# Tuning a minibinder against a Pseudomonas 5' nucleotidase

Our target is an NT5C-type 5' nucleotidase from Pseudomonas.

Target sequence: MGARLYPKTPRVYLDQDGPLFDFEAGAKSRGMSFEHYKQMAGAFISLEVTKGAIEAVQSIWDMGYEPWVMTKAPDSNPYAATEKLLSINTHFPSLRGRVDITSDKGKGRSCDFLVDDHPEWANASNFNGTVILFKDNWPEILEILYRHKP

Starting binder: MRRITFDESVAYLEAKGKSPFRNENGEPITLDEYKDLLREVLSEKFPDYEIIVEVIDQGSTQVYLKKK

Here is the predicted structure of the unmutated complex.
Amino acid sequence: MGARLYPKTPRVYLDQDGPLFDFEAGAKSRGMSFEHYKQMAGAFISLEVTKGAIEAVQSIWDMGYEPWVMTKAPDSNPYAATEKLLSINTHFPSLRGRVDITSDKGKGRSCDFLVDDHPEWANASNFNGTVILFKDNWPEILEILYRHKP
Amino acid sequence: MRRITFDESVAYLEAKGKSPFRNENGEPITLDEYKDLLREVLSEKFPDYEIIVEVIDQGSTQVYLKKK
Repeated sequence: MGARLYPKTPRVYLDQDGPLFDFEAGAKSRGMSFEHYKQMAGAFISLEVTKGAIEAVQSIWDMGYEPWVMTKAPDSNPYAATEKLLSINTHFPSLRGRVDITSDKGKGRSCDFLVDDHPEWANASNFNGTVILFKDNWPEILEILYRHKP
Repeated sequence: MRRITFDESVAYLEAKGKSPFRNENGEPITLDEYKDLLREVLSEKFPDYEIIVEVIDQGSTQVYLKKK
């Protein structure tokens, strides 16, 4: 029973809009700009799951990571934080209790990853680990994570 | 039953030129596609075994060989 040389469970933090839920499709289906749709009660609870996201979370668990959500709720929408939490609890039950709703993504550990489609926002460029840009590319991201898995 | 780890599953798939993350259309592989692919590849490798694939509460996929 030797000691481990590396933190036991690196985390993969997942932005909610983009990697897990398709905000763009939601806004387009309503004929609204992203800025207007973000302000709307019901906008976040009504979003569809991103293609491949459920399988991606399963693969991240299988690789030995601990997946988490790290997401910002728009200040102008008092319903957003609750809706985001409910959406996670409904569609990604393995992520229940692993949701960090924050305006500051400049955290985590050096061994952690952040998958985000806008790392220029919410201080995500200062994330303490590795930032992976999401561009509807779950298979590519999973390959990167697999190569770096614990 | 004998458990097949995720690393072993990936190795068996890659030995057959298959991806664990991408289907033949280049799109994200679905869970059903992944299960079918694993059953195909593992049943060829282990013909005397039934291939059991389960999803558990933490989101992990568990793969087992059960002797027929």

Every structure and every change in binding here comes from computation, and none has been checked by measurement.

## The second helix and the loops

We begin with two substitutions in the binder, leucine 31 to glutamine and glutamine 58 to isoleucine. Leu31, in the second helix, makes a backbone hydrogen bond with the target's Glu55. The binder's Gln58, in a loop, rests on the target's Trp61 and bonds to it through the backbone. Together, the substitutions are predicted to impair binding severely. No reliable pose emerges, so we cannot tell which is responsible, and the starting design remains the incumbent.

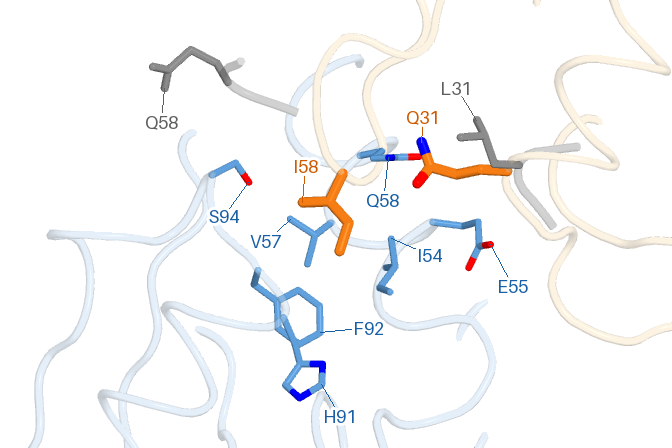
Glutamine 58 to isoleucine and leucine 31 to glutamine, laid onto the earlier pose near the target's Ile54, Glu55 and Gln58, with old side chains gray, new ones orange and target residues blue. These views use one predicted model apiece and draw its polar contacts as dashes; the description keeps to bonds found in a majority of the models.

Next come phenylalanine 21 to tyrosine and glutamate 27 to phenylalanine, both in the loop between the binder's helices. Phe21 lies against the target's Met63, Pro139, Leu142, Glu143 and Tyr146, while Glu27 forms a salt bridge with its Lys51. This mutant is a weaker predicted hit than the incumbent. It docks differently, with Tyr21 near the target's Ala27 and Phe34, and Phe27 against its Leu133 and Lys135. Losing the charge pair may help unseat it.

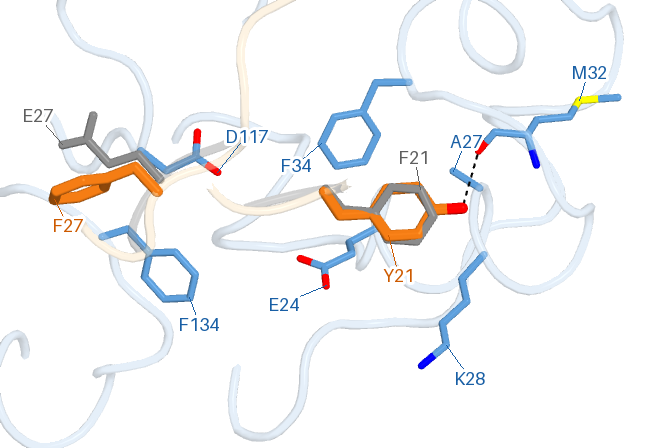
Phenylalanine 21 to tyrosine and glutamate 27 to phenylalanine, with the old binder laid onto the new pose near the target's Ala27, Met32, Phe34 and Phe134.

Now take proline 28 to aspartate with valine 55 to tyrosine. The binder's Pro28 nestles against the target's Lys51, Gly52 and Pro139, while Val55 only grazes the target's Gln58. The modelled grip loosens sharply, with no dependable pose. Aspartate may sacrifice proline's stiffness and nonpolar contact, though the bulky tyrosine could also be at fault.

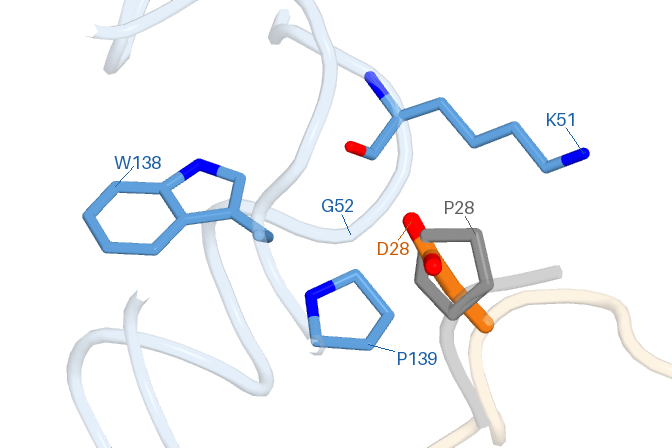
Proline 28 to aspartate, beside the target's Lys51, Gly52, Trp138 and Pro139.

Glutamate 27 to proline and leucine 31 to valine revisit the binder residues that meet the target's Lys51 and Glu55. As a result, much predicted affinity is lost, and the binder finds no convincing placement. Proline cannot form the salt bridge and valine is less suited to a helix, so either could contribute.

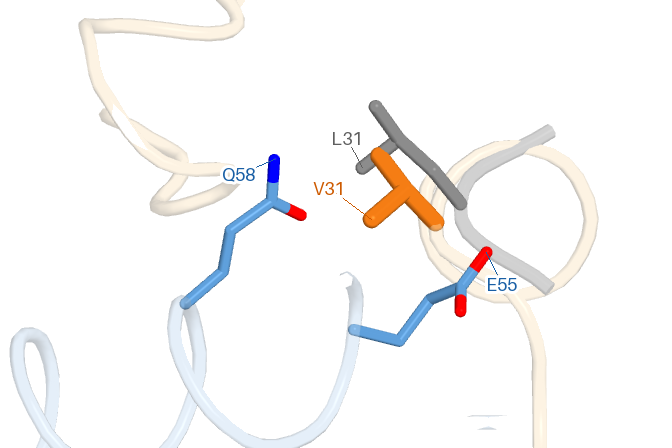
Leucine 31 to valine, laid onto the earlier pose near the target's Glu55 and Gln58.

Then we pair leucine 31 to tyrosine with serine 60 to tyrosine. Leu31 has its backbone bond to the target's Glu55, and Ser60, in a loop, brushes the target's Trp61 and Asp62. The pair impairs predicted binding. Tyr60 leans on Trp61, and the binder's Gly59 and Thr61 gain hydrogen bonds to the target's Gln58, but Tyr31 gives up its bond and hardly reaches Glu55. That loss may outweigh the gains.

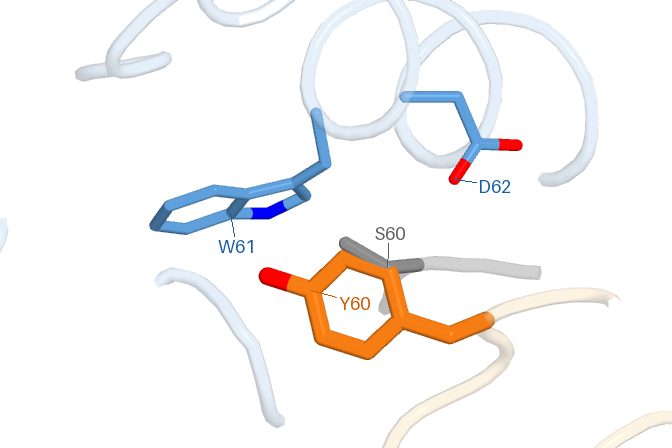
Serine 60 to tyrosine, beside the target's Trp61 and Asp62.

## The edges of the interface

Glutamine 62 to aspartate alters a residue in the binder's second strand that has no lasting contact with the target. The mutant is predicted to be a far weaker hit, without a trustworthy pose. Contacts do not explain this, though aspartate is generally a poor strand former.

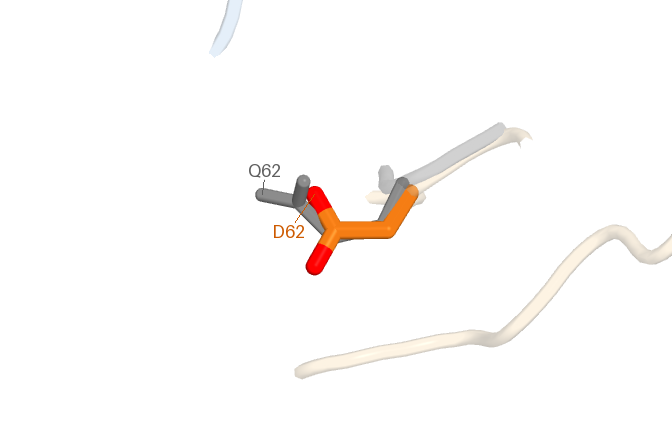
Glutamine 62 to aspartate, laid onto the earlier pose, with no target residue close enough to draw.

Tyrosine 34 to lysine changes a residue in the binder's second helix that also has no consistent target contact. The computed grip tightens, and this mutant becomes the incumbent. Lys34 just skims the target's Ser59, and the binder's Gln58 loses its backbone bond to Trp61. These contacts hardly account for the gain, but a positive charge may suit the target's nearby Glu55.

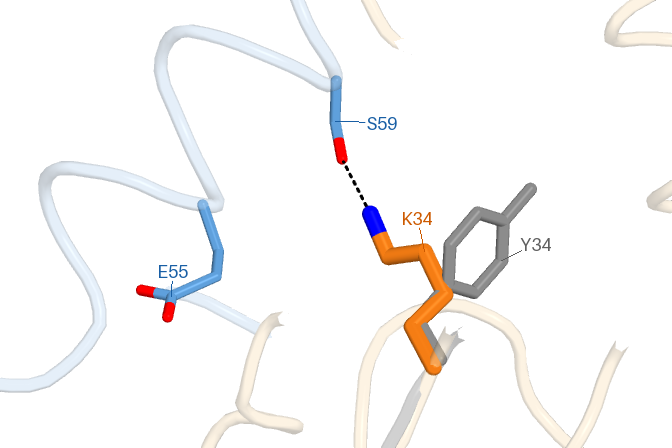
Tyrosine 34 to lysine, near the target's Glu55 and Ser59.

## The nonpolar patch and the loop beside Trp61

With Lys34 in place, we try phenylalanine 6 to tyrosine and phenylalanine 21 to tyrosine. Phe6, in the binder's first helix, touches the target's Asp62, Met63 and Tyr146, and Phe21 covers the adjoining patch from Met63 to Pro139. Predicted affinity falls steeply. Tyr6 keeps the same partners, while Tyr21 loses Tyr146. Two added hydroxyls may be too much for this largely nonpolar surface.

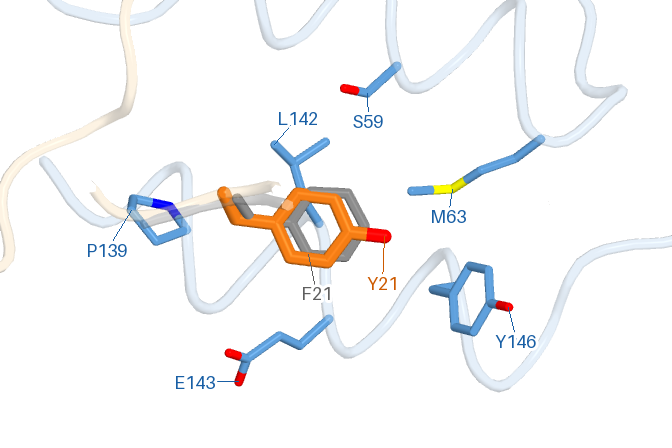
Phenylalanine 21 to tyrosine, among the target's Met63, Pro139, Leu142, Glu143 and Tyr146.

The next mutant combines lysine 34 to tyrosine with valine 53 to isoleucine. Lys34 lightly touches the target's Ser59, and Val53, in the binder's first strand, stays clear of the target. The combination is expected to impair binding greatly, and no credible pose appears. It undoes the earlier gain, but the starting design did dock with Tyr34, so Ile53 may also disturb the binder's own packing.

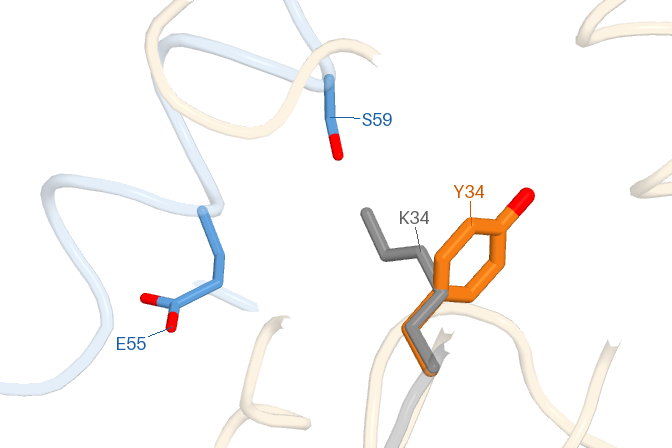
Lysine 34 to tyrosine, laid onto the earlier pose near the target's Glu55 and Ser59.

Consider phenylalanine 21 to tyrosine again, now with glutamine 58 to asparagine. Phe21 occupies its patch around the target's Met63, and the binder's Gln58 currently rests on the target's Pro93. This is a stronger predicted hit, and it becomes the incumbent. Asn58 recovers the packing and backbone bond with Trp61. Tyr21 lets go of Pro139, whose backbone now bonds to the binder's Arg22. The target's Tyr146 trades the binder's Phe6 and Asp7 for Glu14 and Pro20, and Leu31 loses its bond to Glu55. The shorter amide may seat its loop better, although neither substitution is tested alone.

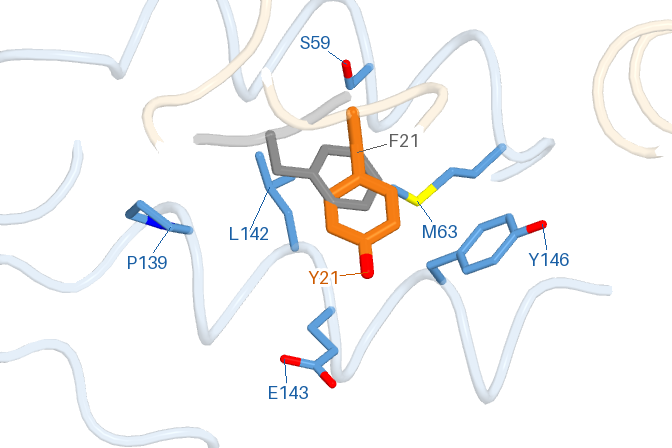
Phenylalanine 21 to tyrosine, with the target's Ser59, Met63, Pro139, Leu142 and Tyr146.

From here we make phenylalanine 6 to leucine and tyrosine 21 to aspartate. Phe6 contacts the target's Asp62, Met63 and Lys149, and Tyr21 its Met63, Leu142, Glu143 and Tyr146. The modelled grip loosens drastically, leaving no reliable pose. Both rings are gone, and aspartate probably fits poorly among nonpolar groups and beside the acidic Glu143.

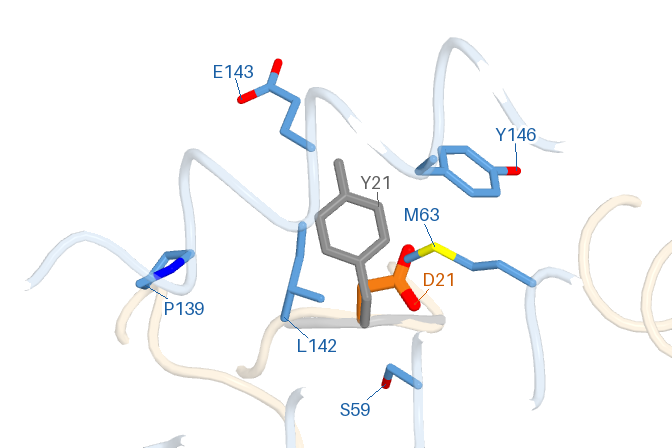
Tyrosine 21 to aspartate, laid onto the earlier pose among the target's Met63, Leu142, Glu143 and Tyr146.

Threonine 61 to leucine replaces a binder loop residue that sits against the target's Asp62 and hydrogen bonds to it through both backbone and side chain. A great deal of predicted affinity is lost, along with any settled pose. This substitution stands alone, and the likely reason is that leucine has no hydroxyl to offer the carboxylate.

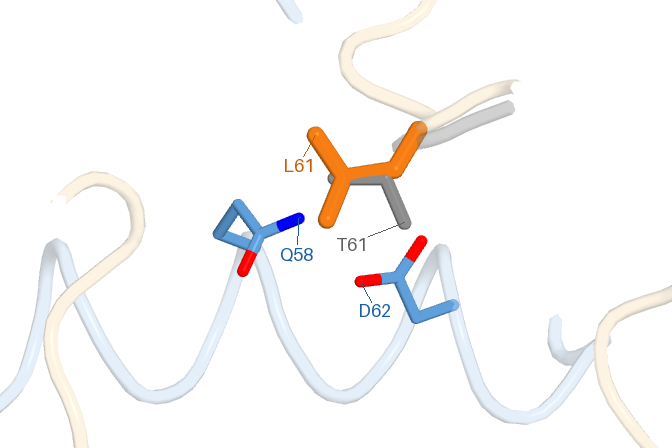
Threonine 61 to leucine, laid onto the earlier pose near the target's Gln58 and Asp62.

We turn to proline 28 to phenylalanine with asparagine 58 to phenylalanine. Pro28 now meets the target's Gly52, Pro139 and Leu142, while Asn58 holds its Trp61. These substitutions badly impair computed binding, and the complex cannot be placed with confidence. Either large ring may crowd a spot suited to a compact residue.

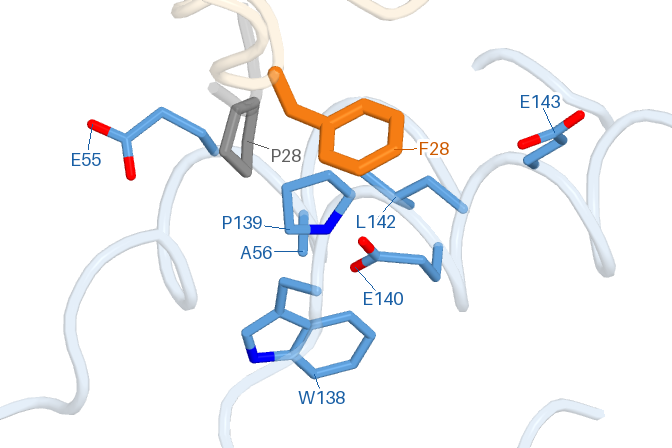
Proline 28 to phenylalanine, laid onto the earlier pose near the target's Trp138, Pro139 and Leu142.

Next are tyrosine 21 to phenylalanine, on the target's Met63 patch, and threonine 61 to isoleucine, at the hydrogen bonds to its Asp62. The mutant is a weaker predicted hit than the incumbent. Phe21 regains Pro139, and the binder's Phe6 and Asp7 return to Tyr146, while the contacts recently gained by Glu14, Pro20 and Arg22 disappear. Ile61 makes no persistent target contact, which again suggests that the hydroxyl matters.

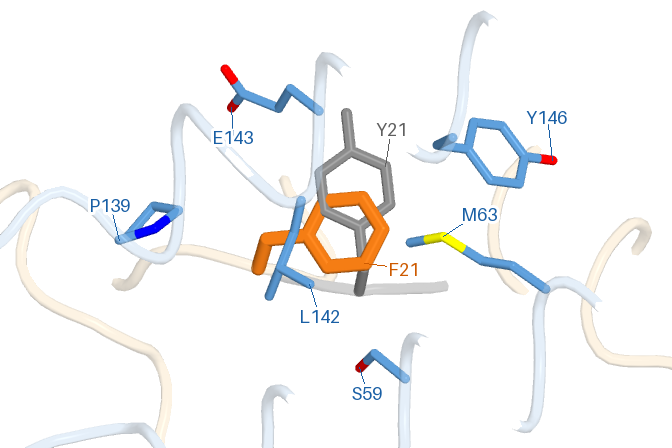
Tyrosine 21 to phenylalanine, among the target's Met63, Pro139, Leu142, Glu143 and Tyr146.

Glycine 59 to serine adds a side chain where the binder's loop makes a backbone hydrogen bond with the target's Gln58. The predicted grip loosens greatly. The pose shifts, Ser59 of the binder merely brushes Trp61, and the bond is gone. The binder's Pro20, Arg22 and Pro28 also lose contacts, despite a new salt bridge from Lys34 to the target's Glu55. The loop may need a backbone shape that glycine adopts most easily.

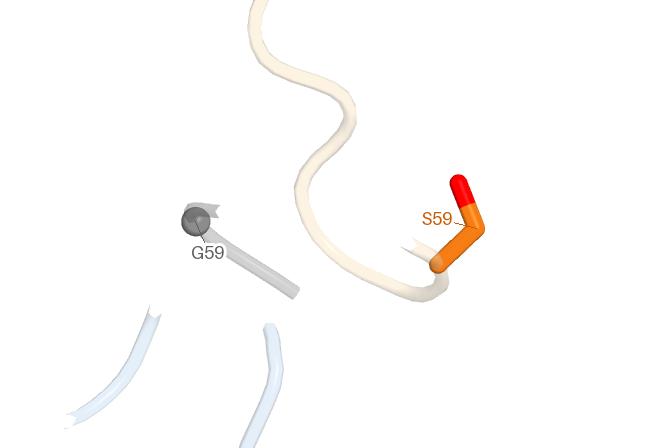
Glycine 59 to serine, with the old binder laid onto the new pose and no target residue close enough to draw.

Now we combine tyrosine 21 to phenylalanine with serine 60 to proline. Tyr21 lies on the target's Met63 patch, and Ser60 presses against its Trp61 and Asp62. Predicted affinity is gained, giving a new incumbent. Phe21 again reaches Pro139, with the same exchange of contacts around Tyr146 as before, and the binder's Glu27 settles against the target's Lys51. Pro60 touches the target only lightly, so it may help by stiffening the loop, though its share is not isolated.

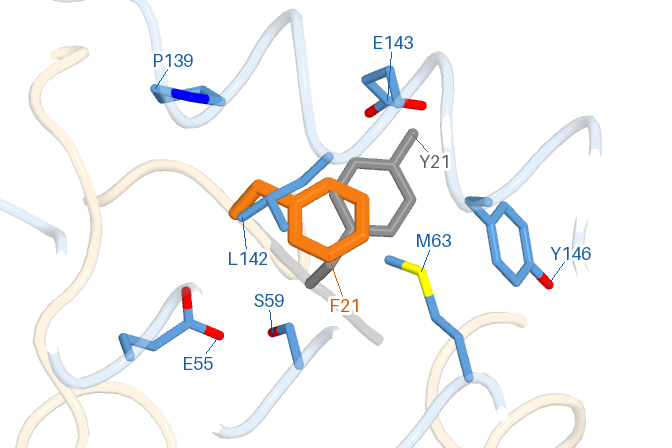
Tyrosine 21 to phenylalanine, beside the target's Glu55, Met63, Pro139, Leu142 and Tyr146.

## The whole interface

That incumbent is the best design overall. It differs from the start by tyrosine 34 to lysine, glutamine 58 to asparagine and serine 60 to proline, and is predicted to bind far better, with a confidently modelled interface.

Final binder: MRRITFDESVAYLEAKGKSPFRNENGEPITLDEKKDLLREVLSEKFPDYEIIVEVIDNGPTQVYLKKK

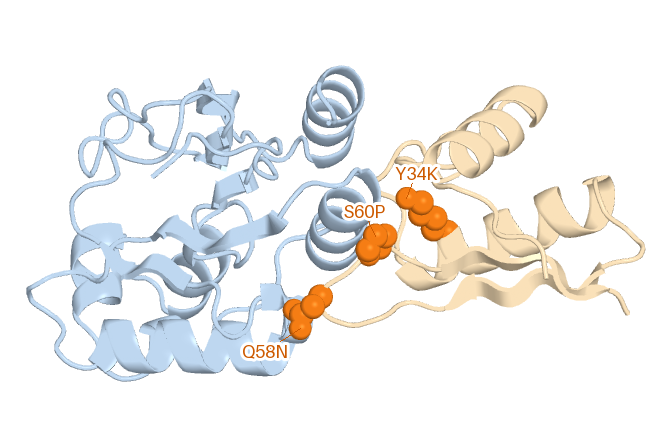
The final complex, with the target pale blue, the binder pale orange and the side chains that differ from the start as orange spheres.

So what does this target want? The predictions favor aromatic rings at binder positions 6 and 21, covering the target's Met63 and Tyr146. Phenylalanine serves at both, and tyrosine can be accommodated at 21. Around them, the binder's Asp7, Arg22 and Glu27 form salt bridges with the target's Lys149, Glu140 and Lys51. The binder's compact Pro28 fits against Pro139, and its Leu31 against Ile54, Glu55 and Gln58. Position 34 favors lysine, which in the final model pairs with the target's Glu55 and hydrogen bonds to its Ser59.

In the binder loop facing the target's Gln58, Trp61 and Asp62, the predictions favor asparagine at 58, glycine at 59, proline at 60 and threonine's hydroxyl at 61. They argue against serine at 59, nonpolar side chains at 61 and aspartate at 62. Less certainly, since those substitutions came in pairs, they discourage charge at 21, bulky nonpolar groups at 58 and replacing the binder's Phe6, Glu27, Pro28 or Leu31.